# A nanobody against a YbhB/YbcL family protein

The surface this nanobody covers is built mostly of loops, with a few residues from strands and a helix. It presents prolines and aromatic rings among polar and charged side chains. It belongs to a YbhB/YbcL family Raf kinase inhibitor-like protein from a Deltaproteobacteria bacterium.

Target sequence: MNLTCSRARRLAAITAITGFAGLAGQAAAFTLSSPAFEPGGTIPQKHTCDGSATARERHAADTNAGVSPALVWRDSPSATKAFALVVDDPDTPTGSYVYWVLYDIPASQTSLSEGVARSEELPDGSKQGRNDFRNPFYQGPCPPRGDPLHRFVFTLYALAAPLDLPPAATKTAVMQAINRHKLGKAELIGQYGR

Starting nanobody: QVQLQESGGGLVQAGGSLRLSCATSTHLSSNYVLAWFRQAPGKEREFVAVLLEYFSYTDYANSVKNRFTISRDNAKNTVYLQMNSLKPEDTAVYYCAASTNFKNWDNPESQANWGQGTQVTVSS

All structures and outcomes here are computed rather than measured, and real binding may differ. Numbering is sequential along each chain and follows no antibody scheme.

At the start, the binder's CDR2 loop lays L52, Y54, F55 and Y57 across a target patch that includes T92, P93, Y97 and F133. In CDR3, residues 102 to 106 reach from target P93 to R134. Each trial mutates the best design so far, called the parent.

## Trial 1: F55→I + D106→W

Following F55→I + D106→W, the complex shows greatly impaired predicted binding. In the parent, binder F55 nestles among target T92, Y97, Y99 and F133, while binder D106 forms a salt bridge with target R134. The variant cannot be placed reliably on the target. Losing the ring, the charge or both could be responsible.

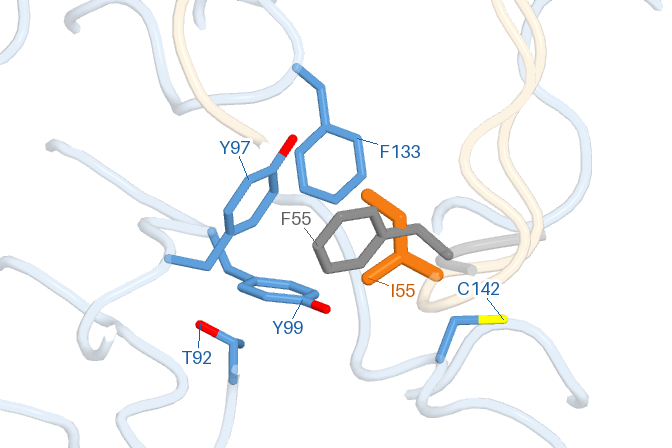
F55→I beside target T92, Y97, Y99 and F133, with the old side chain gray, the new one orange and target residues blue. The close-ups each come from a single predicted structure, whose polar contacts are dashed; the description keeps to bonds found in a majority of the models.

## Trial 2: F55→V + K103→E

With F55→V + K103→E, the binder is expected to grip the target far worse. Binder K103 lies against target Y97 and D132 and hydrogen-bonds to the backbone of S96, while its own backbone bonds to target R134. The nearby positive charge of target K171 might seem to invite glutamate, but any benefit is hidden in a variant that also loses the F55 ring. No dependable binding arrangement emerges.

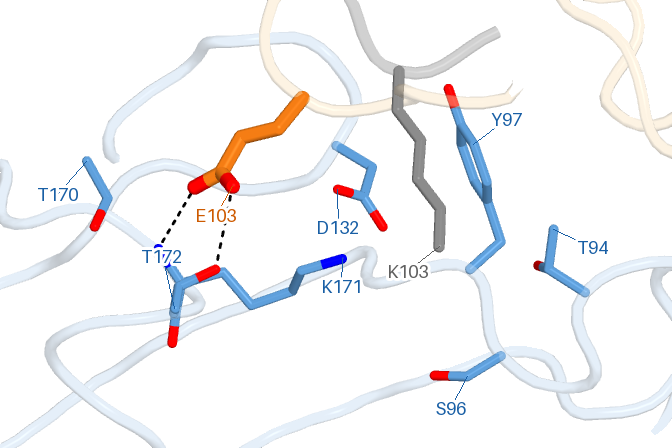
K103→E with target S96, Y97, D132 and K171.

## Trial 3: Y57→P

In the event of Y57→P, predicted affinity falls sharply. Binder Y57 rests against target F133 and Q139, hydrogen-bonding to N135 and the F133 backbone. Proline lacks the aromatic ring and hydroxyl and may distort CDR2, although the modelled complex is too uncertain to show this.

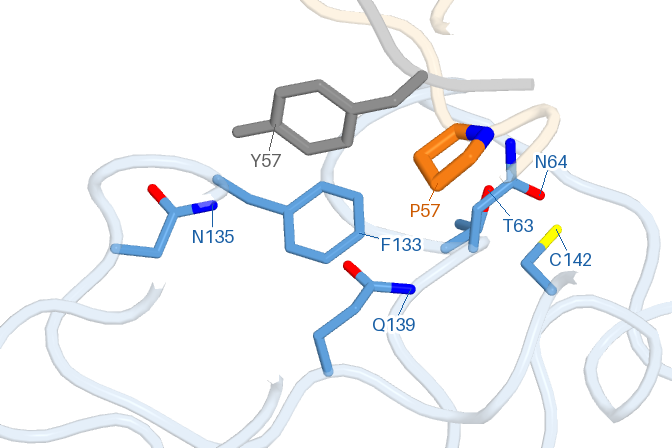
Y57→P with target F133, N135 and Q139.

## Trial 4: Y57→R + T58→V

By the model's reckoning, Y57→R + T58→V gives a much weaker binder than the parent. A flexible cation replaces the ring beside target F133, and valine replaces a threonine that only grazes target A61 and T63. The mutations cannot be separated, and the new contacts remain unresolved.

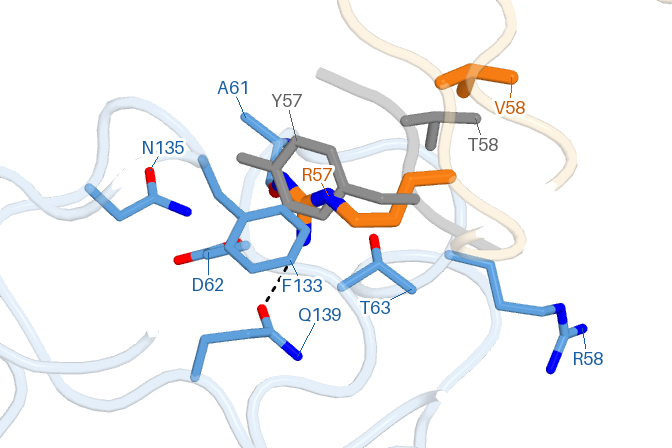
Y57→R + T58→V with target A61, T63, F133 and N135.

## Trial 5: Y57→N

Variant Y57→N is predicted to be affinity-lowering. Asparagine still touches target F133 but loses the contact with Q139 and the hydrogen bonds tyrosine made. A small polar amide is plausibly a poorer partner for the F133 side chain than an aromatic ring.

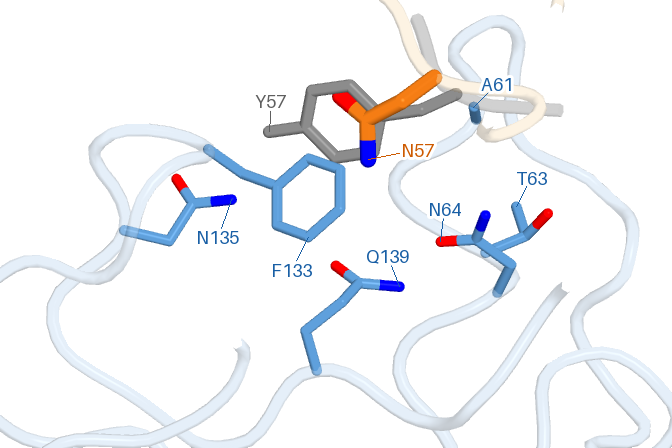
Y57→N with target F133, N135 and Q139.

## Trial 6: F102→M

Following F102→M, the complex shows improved predicted binding, and this variant becomes the parent. In CDR3, phenylalanine leaned on target P93, T94 and Y97. Methionine keeps the T94 contact and the hydrogen bond from its backbone to Y97. A flexible chain may fit more comfortably here, but the contacts alone do not explain the gain.

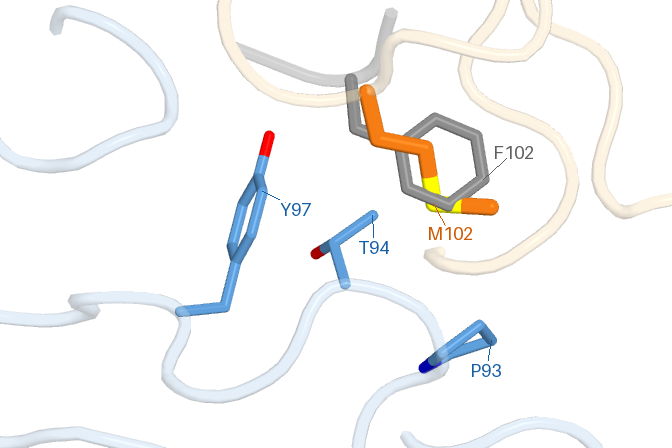
F102→M with target P93, T94 and Y97.

## Trial 7: F55→Y + D106→E

With F55→Y + D106→E, the modelled grip on the target is worse. Binder Y55 stays against target Y97 and F133 and hydrogen-bonds to Y99, but leaves T92. Binder E106 touches target R134 without forming the salt bridge, and the backbone of binder K103 loses its bond to that arginine. Conserving a charge need not conserve its geometry.

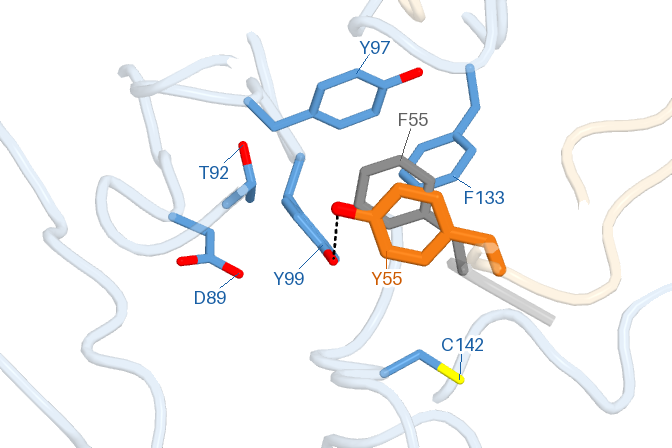
F55→Y with target T92, Y97, Y99 and F133.

## Trial 8: L52→W + Y57→S

Given L52→W + Y57→S, affinity is expected to drop steeply. Both original CDR2 side chains touch target F133. Enlarging one may crowd that ring, while shrinking the other may uncover it, but there is no trustworthy structure to settle the matter.

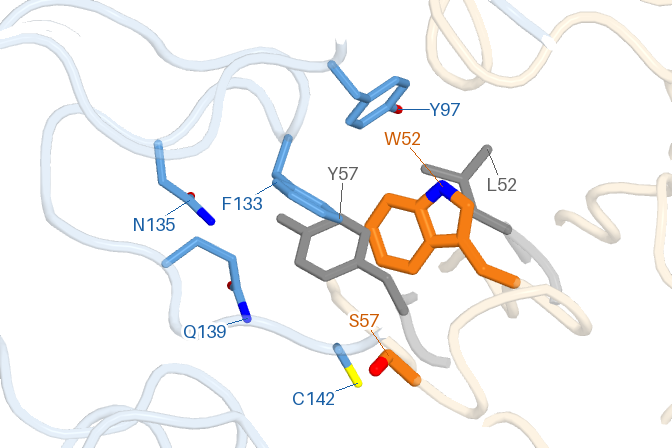
L52→W + Y57→S with target Y97, F133 and N135.

## Trial 9: A112→S

By the model's reckoning, the A112→S variant binds about as well as the parent. Neither residue makes lasting contact with the target from this CDR3 position, which probably accounts for the indifference. The parent keeps alanine.

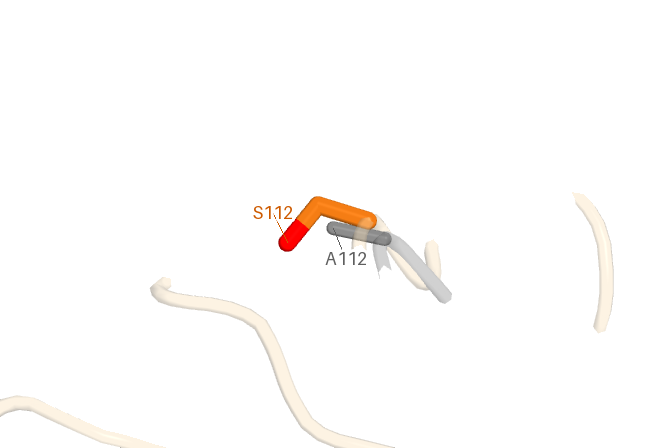
A112→S, with no target residue close enough to draw.

## Trial 10: N31→K + W105→Y

Variant N31→K + W105→Y is computed to be roughly affinity-preserving and is not carried forward. In CDR1, K31 settles against target P93, which asparagine only brushed. Binder Y105 retains tryptophan's contact with target R134 but exchanges packing against F133 for a hydrogen bond to its backbone.

Elsewhere, binder F47 meets target R134, binder D59 forms a salt bridge with it, and binder M102 reaches target Y97. Against this, binder F55 leaves target Y99, and binder K103 loses its backbone bond to target R134. The gains and losses may cancel.

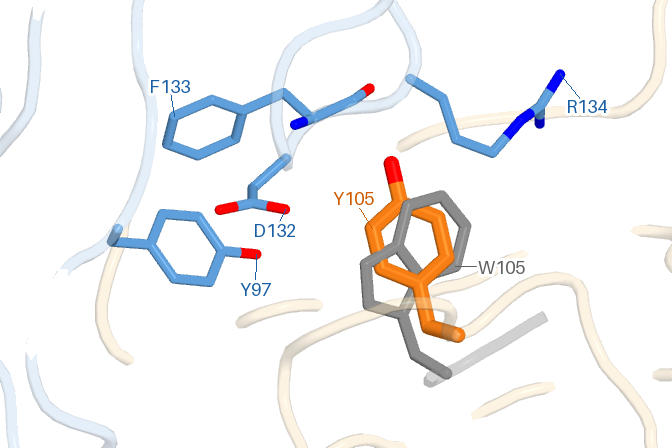
W105→Y with target F133 and R134.

## Trial 11: N31→K + Y57→F

Following N31→K + Y57→F, predicted binding improves, and both mutations join F102→M in the parent. Binder K31 again lies against target P93. Binder F57 keeps a ring on target F133 while giving up the hydrogen bonds to N135 and the F133 backbone. Those bonds appear dispensable here, perhaps because they barely repay the cost of stripping water from the hydroxyl. Neither mutation is tested alone, so the credit belongs to the pair.

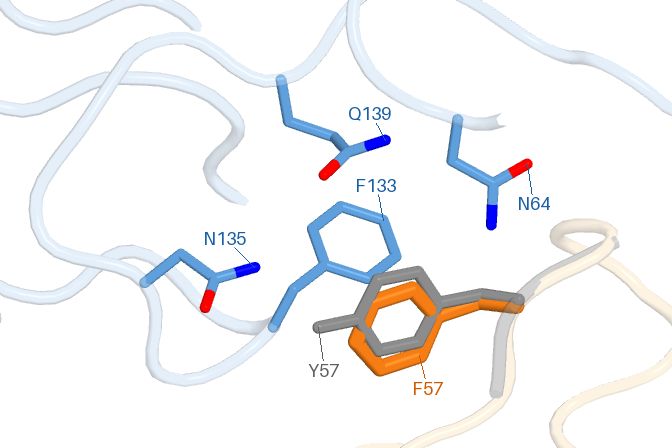
Y57→F with target F133, N135 and Q139.

## Trial 12: F55→M + S56→N

With F55→M + S56→N, the binder is predicted to hold the target less well. Binder M55 still touches target T92, Y97 and F133, but not Y99. Binder N56 keeps the backbone hydrogen bond to target N64 and adds contact with C142. Neighbouring binder Y54, however, loses its packing and hydrogen bond with target H150, suggesting that the mutations disturb how CDR2 sits.

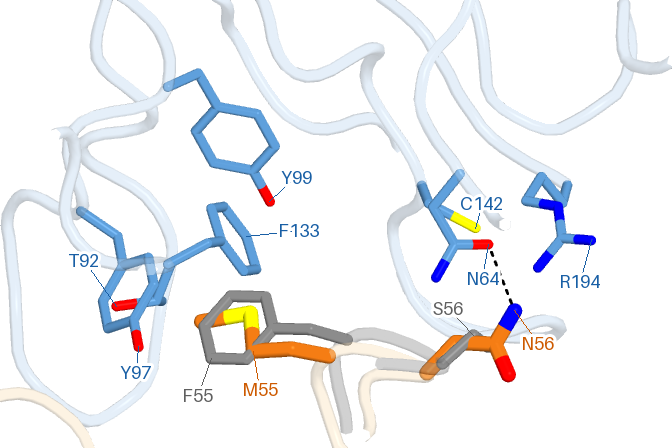
F55→M + S56→N with target N64, Y97, Y99, F133 and C142.

## Trial 13: S56→L + D106→S

In the event of S56→L + D106→S, affinity is expected to decrease. Binder L56 also keeps the backbone bond to target N64 and reaches C142, while binder K103 gains contact with target D132. Binder S106 touches and hydrogen-bonds to target R134, but a neutral side chain cannot form the salt bridge. That loss may outweigh the added contacts, though leucine could also be at fault.

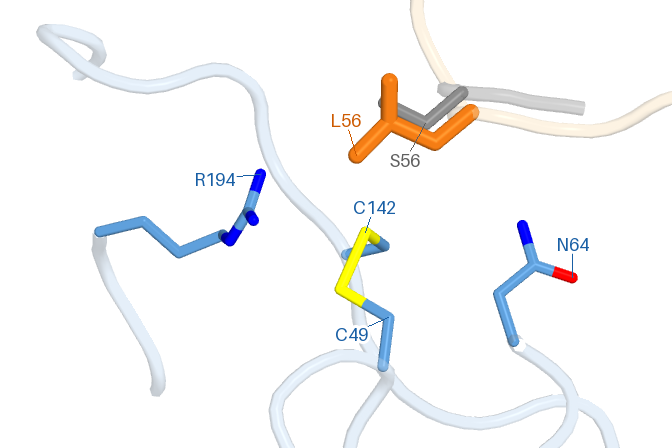
S56→L with target N64, C142 and R194.

## Trial 14: S30→N + N101→D

By the model's reckoning, S30→N + N101→D makes a stronger binder, which becomes the parent. In CDR1, N30 just skims target P144, where serine had no stable contact. Position 101 in CDR3 has none before or after. The contacts do not explain the improvement, and an effect on loop shape or overall charge is only a possibility.

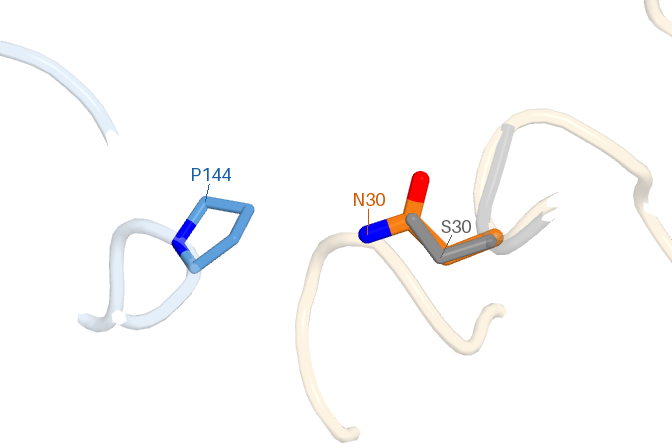
S30→N with target P144.

## Trial 15: F55→Y

Variant F55→Y is predicted to be strongly affinity-lowering. The ring remains against target Y97 and F133 but trades T92 for Y99, and binder Y54 loses its hydrogen bond to target H150. Tested alone this time, the mutation suggests that the site accommodates an extra hydroxyl poorly.

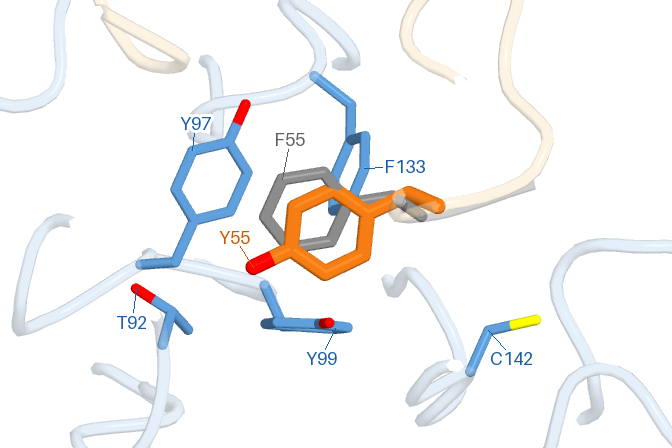
F55→Y with target T92, Y97, Y99 and F133.

## Trial 16: F57→W + W105→Y

Following F57→W + W105→Y, the complex shows impaired binding in the model. Binder W57 keeps contact with target F133 and extends to N135, whereas binder Y105 stays on target R134 but leaves F133. Excess bulk at position 57, reduced coverage from position 105, or both may be the cause.

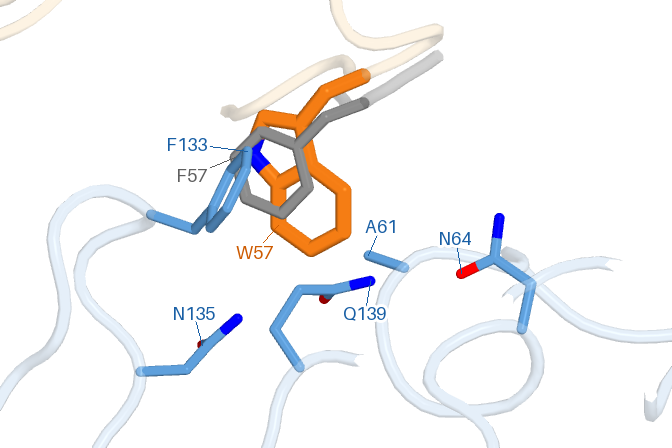
F57→W with target F133, N135 and Q139.

## The resulting design

The best design comes from trial 14 and carries S30→N + N31→K + Y57→F + N101→D + F102→M. It is predicted to bind far better than the starting nanobody, and its interface is modelled with confidence.

Final sequence: QVQLQESGGGLVQAGGSLRLSCATSTHLSNKYVLAWFRQAPGKEREFVAVLLEYFSFTDYANSVKNRFTISRDNAKNTVYLQMNSLKPEDTAVYYCAASTDMKNWDNPESQANWGQGTQVTVSS

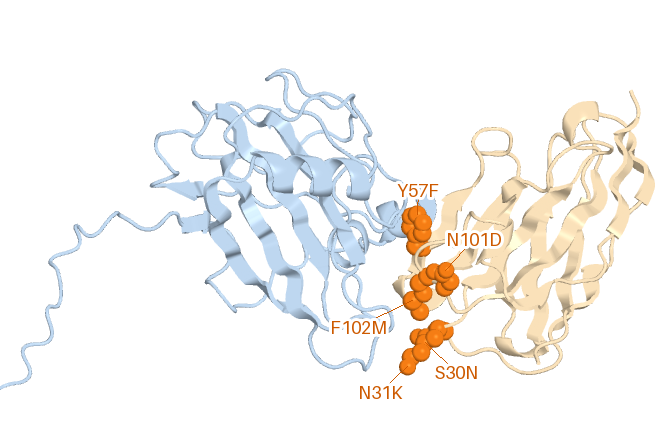
The whole final complex, with the target pale blue, the binder pale orange and the side chains that differ from the start as orange spheres.

## What this target wants from a binder

The predictions favor an aromatic CDR2. Binder Y54 lies against target P93, P144 and H150 and hydrogen-bonds to D147 and H150, although no substitute for it is tested. Phenylalanine is preferred at binder position 55, among target T92, Y97 and F133. Binder position 57 suits a six-membered aromatic ring against F133, with no evident need for a hydroxyl.

In CDR3, they favor methionine over phenylalanine at 102, beside target T94. The best design also retains K103 along target T94, S96 and Y97, W105 across target F133 and R134, and D106 in its salt bridge with R134. At the periphery, binder K31, N30 and D101 are supported only as members of paired mutations.

The predictions argue against tyrosine at binder position 55 and proline or asparagine at 57. On the weaker evidence of paired mutations, they also discourage nonaromatic residues at 55, larger ones at 56, arginine, serine or tryptophan at 57, and replacing D106. On this surface, a close fit around target Y97, F133 and R134 appears to count for more than additional contacts.